User: The target is a tyrosine-protein phosphatase from Gracilibacillus.

Target sequence: MVSVKLQANSSQPVNLQGVMNFRDLGGIKTKDGRSIKKNILFRAADLTDMTTSDKAFIQKISMQTIFDYRTADEATKRPDPHLERVNYIRVSVNQETGKPAYNSLEEFMQSDTFDSFANDLLMELYKSIPVGNPSYHHLMSLLKDPERNLPLVQHCAGGRDRTGVGSMLILLTLDVEWQVIVEDFLFSNVLLDKYHSQIFEKLNGMVSEERAEKFKEQFLLQERYIDMSYQNIMQNYNSFEVFLEQEYGITAEDRKKIQDYCLK

Starting minibinder sequence: FSDETIEEMRQTVEALDAEVRVARKDYNALLEAGLAPDEVKRQFNEKHQGSIDARNQRFLNSPKGQAAQQFFL

This is the structural model for those sequences.
């Protein structure tokens, strides 16, 4: 239904039965006219409900790494399946404190915090998570040895936010045009439309229509969210090349090796 | 948002922006001094990386940052 916005220069949905938002970054074009190889870099929602045929796909392409951005609590509640010969790595993007800030979505949506910071809160979140974050440090270190670590799927719960920032870092490293990266980020709204609608339907009767609409508008991904991640990197480091080297130890030589492996 | 909350948000954003402007100015000054790239990186990080890291950690560990992570990530 909502797939009518699929673009030729975007990640390609892989038709898995039990995994939402599963896409191959292969086929995306870079600024110099090369394209990302198929079957080496994927993004996804959580893998908990992979079917037998989904697992067969993972084995067929010889997946090497599953990189899970989720908290320990999330992974415990919805564990990834065991996949033979696949290296499972979980490093949380979230700052884990041991206790939730709120006990439920309803409690949060009735709070002064929800009233006060809706759009600026997400802007600050996206500004903060790509820099100094051990999860992305680990992800990027795997890319430095692509022969050993790829094919790789990186995922969170929905495959949209934490995975979207991870995808931005990967695609910038591969020298993909910024507008293409933005469109790939926003593509999650298209692929998850039904899932998002189910979340929004649960808000009926929980809070007022006004508060539900405010949550919906903020929850849907917006270009300015991922733009804040990018702008913070560019403003603090003056270039993505400097950021790669200072933050991840990825030199120009390392980056060329990554590009030569991942691009065709 | 309440007037108090709006002012807290503005002050937080302005403080972060001011730190970014200072860091950018210092980085450009190091480049203009003709230092080798490794030395620019070392001097910049020595002065500014802790401040950048502290700024991010202040938000992410705040009640607002924890709520943002819980419900939007």
């Amino acid at each position: 239904m909502v797939s009518v916005k699929l673009q030729a220069n975007s990640s390609q949905p892989v038709n898995l039965q039990g995994v939402m938002n599963f896409r191959d970054l292969g086929g995306i074009k870079t600024k110099d006219g090369r394209s990302i190889k198929k079957n080496i870099l994927f993004r996804a929602a959580d893998l908990t409900d992979m079917t037998t045929s989904d697992k067969a796909f993972i084995q067929k392409i010889s997946m090497q790494t599953i990189f899970d951005y989720r908290t320990a609590d999330e992974a415990t509640k919805r564990p990834d399946p065991h996949l033979e010969r696949v290296n499972y790595i979980r490093v949380s993007v979230n700052q884990e404190t041991g206790k939730p800030a709120y006990n439920s979505l309803e409690e949060f949506m009735q709070s002064d915090t929800f009233d006060s910071f809706a759009n600026d809160l997400l802007m600050e979140l996206y500004k903060s998570i790509p820099v100094g974050n051990p999860s992305y440090h680990h992800l990027m270190s795997l890319l430095k040895d692509p022969e050993r670590n790829l094919p790789l799927v990186q995922h969170c719960a929905g495959g949209r936010d934490r995975t979207g920032v991870g995808s931005m870092l990967i695609l910038l490293t591969l020298d993909v045009e910024w507008q293409v990266i933005v469109e790939d980020f926003l593509f999650s709204n298209v692929l998850l439309d039904k899932y998002h609608s189910q979340i929004f339907e649960k808000l009926n009767g929980m809070v007022s229509e006004e508060r539900a609409e405010k949550f919906k508008e903020q929850f849907l991904l917006q270009e300015r969210y991922i733009d804040m991640s990018y702008q913070n990197i560019m403003q603090n480091y003056n270039s993505f090349e400097v950021f790669l080297e200072q933050e991840y130890g990825i030199t120009a030589e390392d980056r060329k090796k990554i590009q030569d492996y991942c691009l065709k | 948002f309440s007037d108090e909350t709006i002012e807290e948000m503005r002050q937080t954003v302005e403080a972060l922006d001011a730190e970014v402007r200072v860091a950018r100015k210092d980085y450009n000054a190091l480049l203009e001094a003709g230092l080798a790239p490794d030395e620019v990186k070392r001097q910049f990080n020595e002065k500014h990386q802790g401040s950048i890291d502290a700024r991010n950690q202040r938000f992410l560990n705040s009640p607002k940052g924890q709520a943002a992570q819980q419900f939007f990530l």

Model: All structures and effects on binding here are computed predictions, untested by experiment.

User: With the starting binder as the template, what does Gln49Arg + Leu60Ile + Ala68Gly + Phe72Trp do?

Model: The mutant ranks lower. Neither it nor the template has a reliable placement on the target, so contacts cannot explain the effect of these changes to helices 2 and 3.

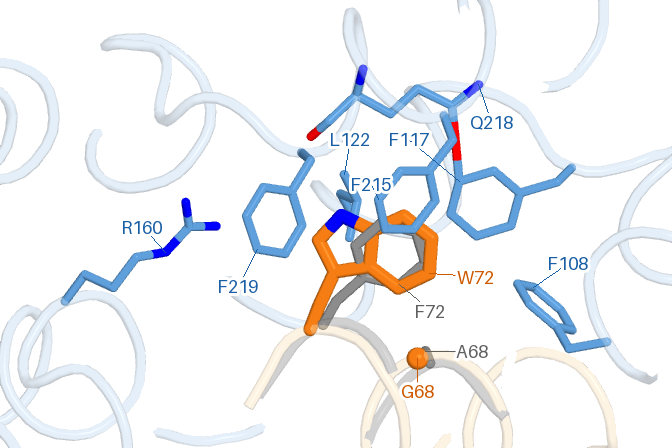
Phe72Trp and Ala68Gly, with old side chains in gray, new ones in orange and target residues, including Phe108, Phe117 and Phe215, in blue. The close-ups each come from a single predicted structure, whose polar contacts are dashed; the text counts only contacts that most of the models share.

User: What about Phe71Arg?

Model: It ranks lower too. An aromatic ring in helix 3 becomes a positively charged side chain, but the binder's position remains too uncertain to say what either touches.

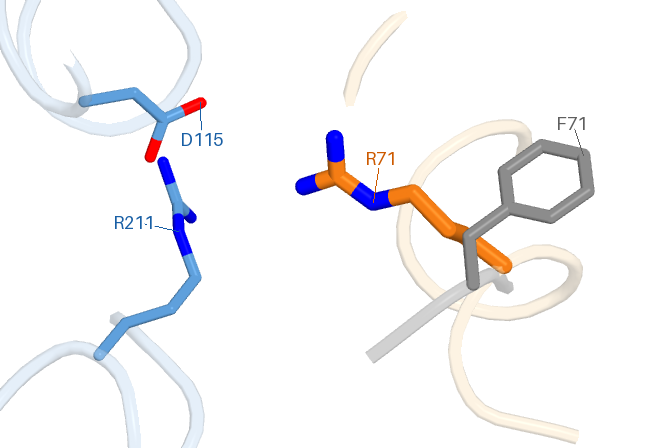
Phe71Arg near target Asp115 and Arg211, with the old binder overlaid on the new pose.

User: And Asn56Trp + Phe59Val + Gln70Thr + Leu73Asn?

Model: This also ranks lower. The substitutions span helix 2, helix 3 and the C-terminus, and no dependable pose shows which matters.

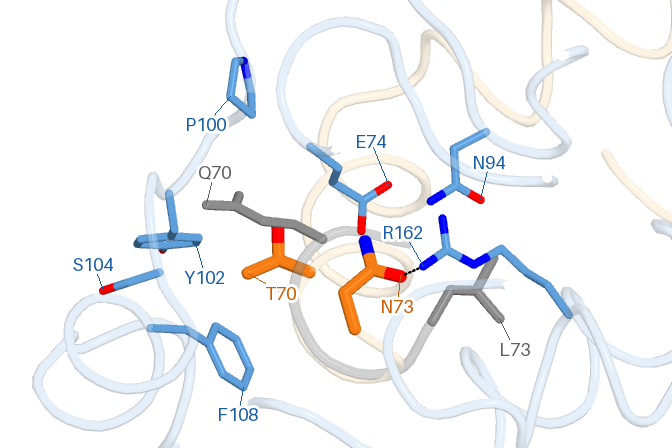
Leu73Asn and Gln70Thr with target residues including Asn94, Tyr102 and Arg162.

User: How does Arg24Ala + Asp38Asn + Asn45Gln + Pro63Ile fare?

Model: It ranks about the same. Removing two charges and a helix 3 proline, and lengthening an amide, leaves the docking unresolved. The starting binder remains the template.

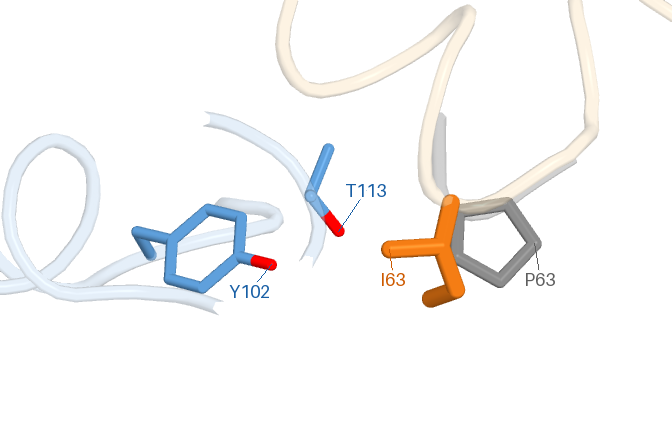
Pro63Ile with target Tyr102 and Thr113.

User: What does Arg58Tyr do?

Model: It ranks far higher and becomes the template. The binder now adopts a credible pose, yet Tyr58, in helix 2, makes no consistent contact with the target. The benefit may be indirect, perhaps because a neutral aromatic side chain helps organize the binder's own helices.

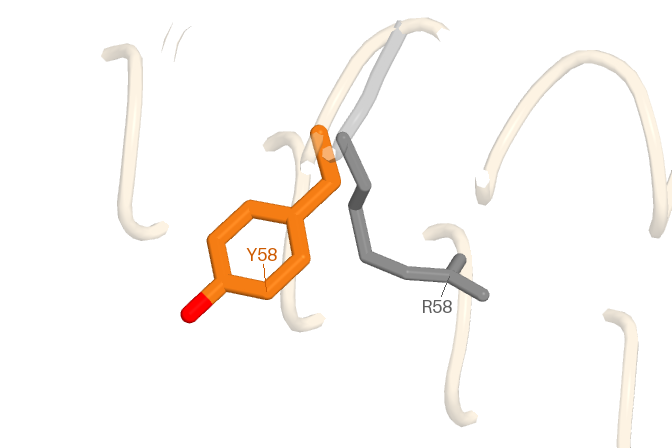
Arg58Tyr, with no target residue close enough to be drawn.

User: What happens with Asp17Glu + Leu60Lys + Gly65Ile + Ala67Val?

Model: The mutant ranks higher, and all four substitutions enter the template. In helix 1, Glu17 gains a hydrogen bond to target Asn236, while Lys60 in helix 2 keeps target Gln95 but loses Ser128. In helix 3, Ile65 reaches target Glu124 and Leu125, where glycine had no stable contact, and Val67 adds target Thr113 and Leu121 to Tyr102 and Phe108. Extra nonpolar packing may help, but the pose also shifts, and no single substitution can take the credit.

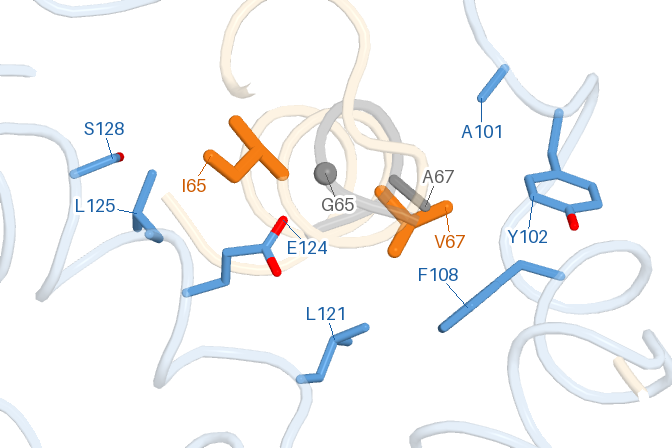
Ala67Val and Gly65Ile with target residues including Tyr102, Phe108, Glu124 and Leu125.

User: How about Val13Ala + Asn56Asp + Ser62Asp + Phe72Leu?

Model: It ranks far lower. Binder Phe72 sits among target Phe108, Leu121, Leu122, Phe215, Gln218 and Phe219, a largely hydrophobic pocket, whereas Leu72 lies against target Leu125 and Asp161. Binder position 62 loses its hydrogen bond to target Glu124, and positions 13 and 56 lose marginal contacts. Leaving the pocket is a plausible cause, though this mutant does not isolate it.

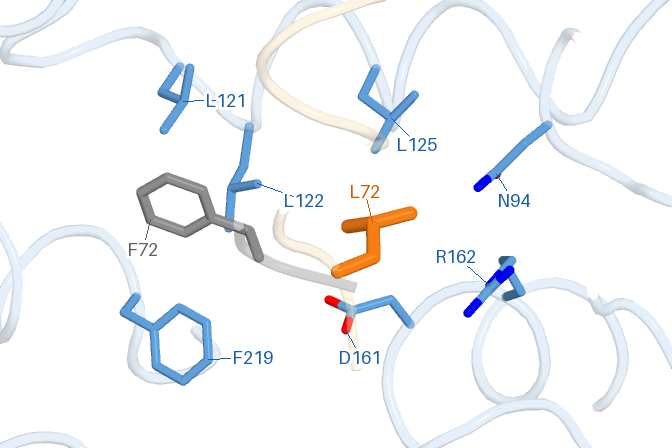
Phe72Leu with target residues including Leu122, Leu125, Asp161 and Phe219.

User: What comes of Tyr27Phe + Phe59Met + Lys64Thr + Ile65Val?

Model: This mutant ranks far lower, so the template stands. Binder Lys64 forms a salt bridge with target Asp120 that the short, neutral threonine cannot make. Binder position 27 moves from target Gln246 to Val242, position 59 trades target Glu124 for Lys127, and Val65 keeps isoleucine's partners. The lost charge pair or the lost ring at 59 could contribute.

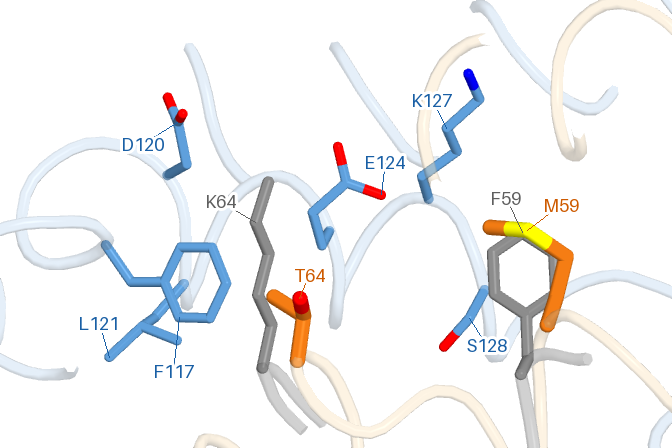
Lys64Thr and Phe59Met with target residues including Asp120, Glu124, Lys127 and Ser128.

User: And Phe1Ala?

Model: It ranks far higher and is carried forward. The binder's N-terminal phenylalanine lies against target Thr113, Ser116 and Phe117, while alanine has no lasting contact. Among other rearrangements, binder His48 gains a hydrogen bond to target Glu247, binder Ile52 meets target Gly132, and binder Arg55 exchanges a hydrogen bond to the target backbone at Lys127 for one at Ser128. Removing the ring may let helix 2 settle more favorably.

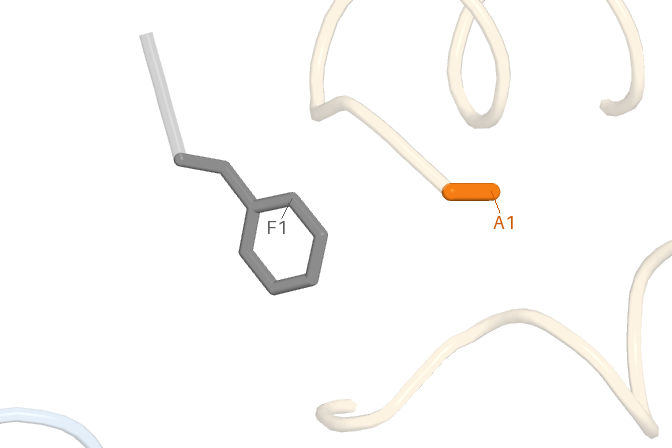
Phe1Ala, with the old binder overlaid on the new pose and no target residue near enough to be drawn.

User: What does Glu17Gly do?

Model: The mutant ranks far lower, so Glu17 stays. In this template it only grazes target Lys127, and losing that hardly explains the drop. Glycine may loosen helix 1, which would fit binder Arg24 losing its hydrogen bond to target Tyr237 and binder Tyr27 leaving target Gln246.

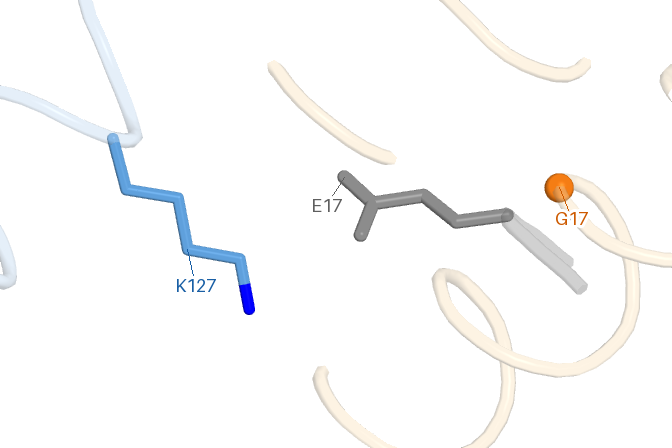
Glu17Gly with target Lys127.

User: How does Val67Ala compare?

Model: It ranks about level, and the template keeps valine. Alanine still touches target Tyr102 and Phe108 and adds Phe117, so a small nonpolar side chain seems sufficient at this helix 3 position.

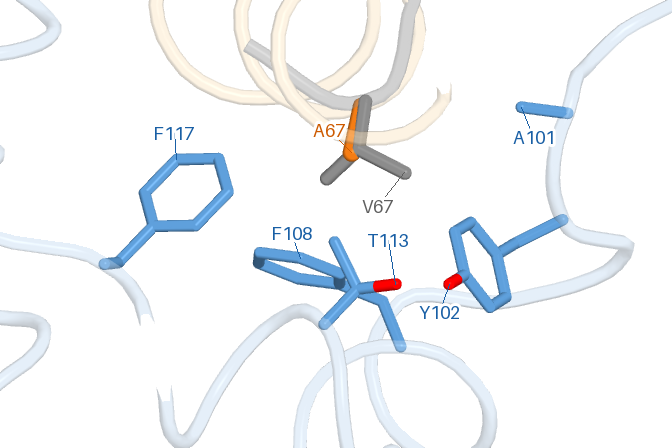
Val67Ala with target residues including Tyr102, Phe108 and Phe117.

User: What about Phe72Ile?

Model: That ranks lower, and Phe72 is retained. Its ring nestles among target Phe108, Phe117, Leu122, Phe215, Gln218 and Phe219. Isoleucine instead meets target Leu125, Asp161 and Arg162, much like leucine at this position. As a lone substitution, it suggests that hydrophobicity is not enough and that this aromatic pocket suits phenylalanine's size and flat shape.

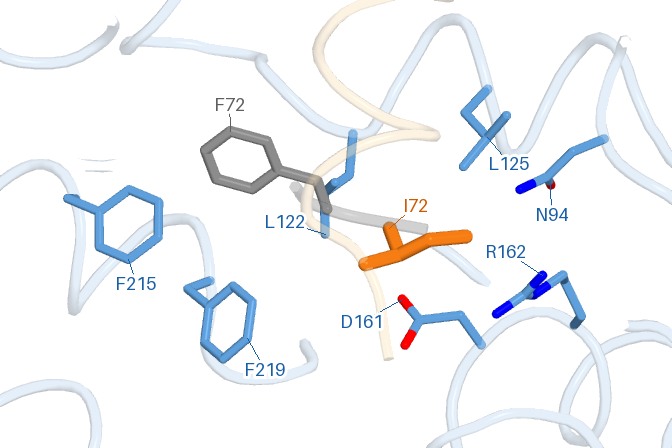
Phe72Ile with target residues including Leu125, Asp161, Phe215 and Phe219.

User: And Arg24Met?

Model: The ranking is essentially unchanged, and arginine stays. Binder Arg24 hydrogen-bonds to target Tyr237 and Gln246, while methionine rests against both without those bonds. Packing by a long side chain appears to serve about as well.

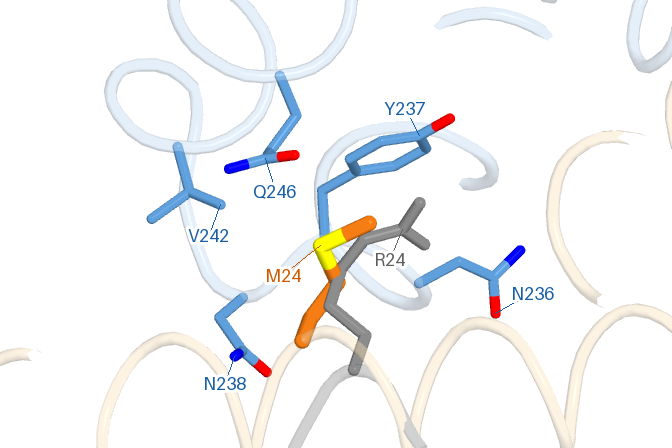
Arg24Met with target residues including Tyr237 and Gln246.

User: What happens with Arg24Glu + Phe59Tyr + Val67Ile + Leu73Asp?

Model: It ranks far lower and is set aside. Binder Leu73 lies against target Leu125, Asp161 and Arg162. Aspartate gains hydrogen bonds to the target backbone and a salt bridge with target Arg162, but loses Leu125 and brings a negative charge close to Asp161. Binder Tyr59 keeps target Ser128 while losing Gln95 and Leu125. Binder Glu24 now bonds to the backbone of target Tyr237 and Asn238, and binder Ile67 adds target Phe117 and Leu121. Charge repulsion and lost packing may outweigh the new bonds, though the effects cannot be separated.

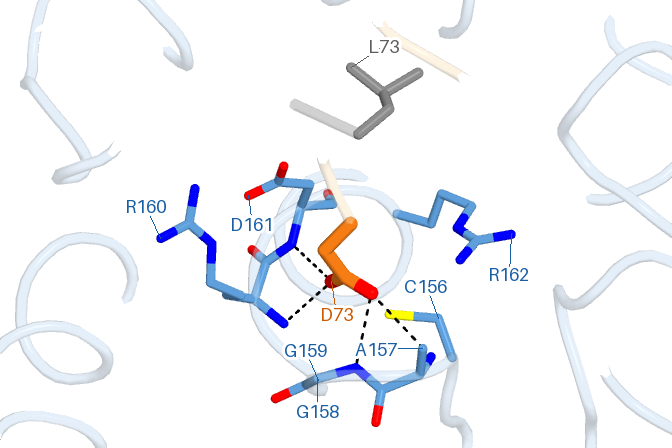
Leu73Asp with the target stretch from Cys156 to Arg162.

User: How does Arg55Val + Phe59Leu + Gln69Thr + Phe72Leu fare?

Model: It ranks far lower, and the binder no longer has a reliable placement. In the template, Arg55 hydrogen-bonds to the target backbone at Ser128, Val131 and Gly132, and binder Gln69 does so at target Gln95. Binder Phe59 covers target Gln95, Leu125 and Ser128, and binder Phe72 fills the aromatic pocket. Smaller side chains probably remove several supports at once. None of these substitutions is kept.

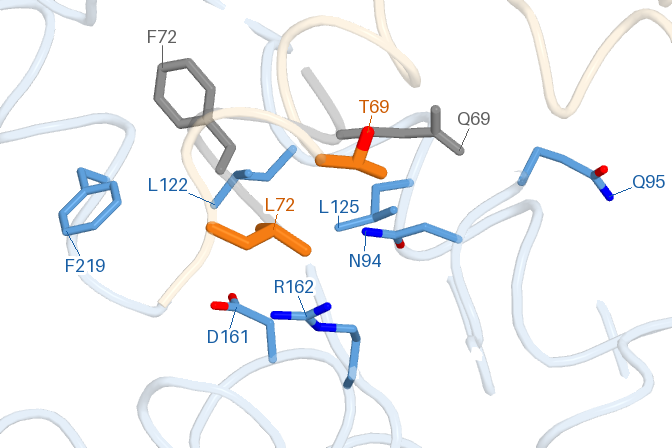
Phe72Leu and Gln69Thr with target residues including Asn94, Gln95, Leu125 and Phe219.

User: What does Ile65Met do?

Model: It ranks about the same, leaving the template as it is. Binder Ile65 only brushes target Leu121 and Leu125 here. The longer methionine packs against both and against target Glu124, but the added contact brings no clear predicted benefit.

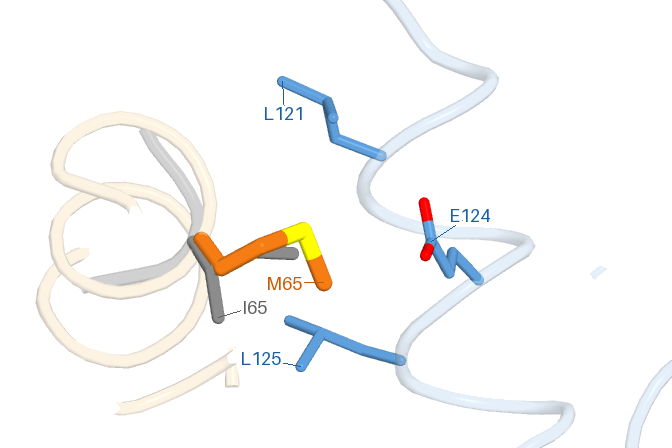
Ile65Met with target Leu121, Glu124 and Leu125.

User: And Asn56Gln?

Model: Mutant and template rank about equally, so asparagine stays. Binder Asn56, in helix 2, packs against target Gln95 and hydrogen-bonds to it, whereas the longer glutamine makes only glancing contact. That bond appears dispensable.

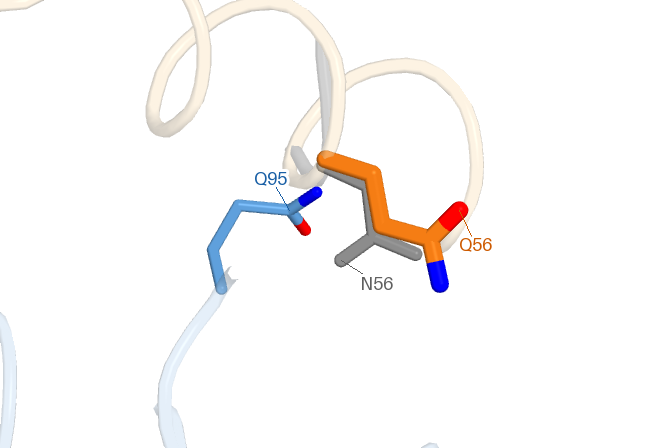
Asn56Gln with target Gln95.

User: Which design is best overall?

Model: The current template, carrying Phe1Ala + Asp17Glu + Arg58Tyr + Leu60Lys + Gly65Ile + Ala67Val. It ranks far higher than the start and has a confidently predicted interface.

Final sequence: ASDETIEEMRQTVEALEAEVRVARKDYNALLEAGLAPDEVKRQFNEKHQGSIDARNQYFKNSPKIQVAQQFFL

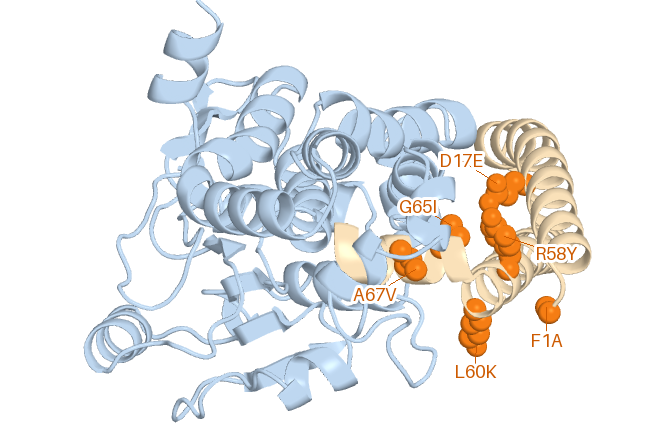
The final complex, with the target pale blue, the binder pale orange and side chains that differ from the start as orange spheres.

User: What does this target want from a binder?

Model: The predictions favor a largely hydrophobic helix 3, with phenylalanine at binder position 72 in the pocket lined by target Phe108, Phe117, Leu122, Phe215 and Phe219. Nearby, binder Phe71 and either valine or alanine at 67 cover target Tyr102 and Phe108. Binder Phe59 and Leu73 bring nonpolar surface to target Leu125, while the long polar side chains of binder Arg55 and Gln69 reach the target backbone. Support for those four comes only from contacts and combined substitutions.

The predictions also favor tyrosine at binder position 58 and alanine at 1, although neither consistently touches the target. There is room for arginine or methionine at 24, asparagine or glutamine at 56, and isoleucine or methionine at 65. They disfavor an aliphatic residue at 72, glycine at 17 in helix 1 and, less certainly, arginine at 71 or a negative charge at 73 beside target Asp161.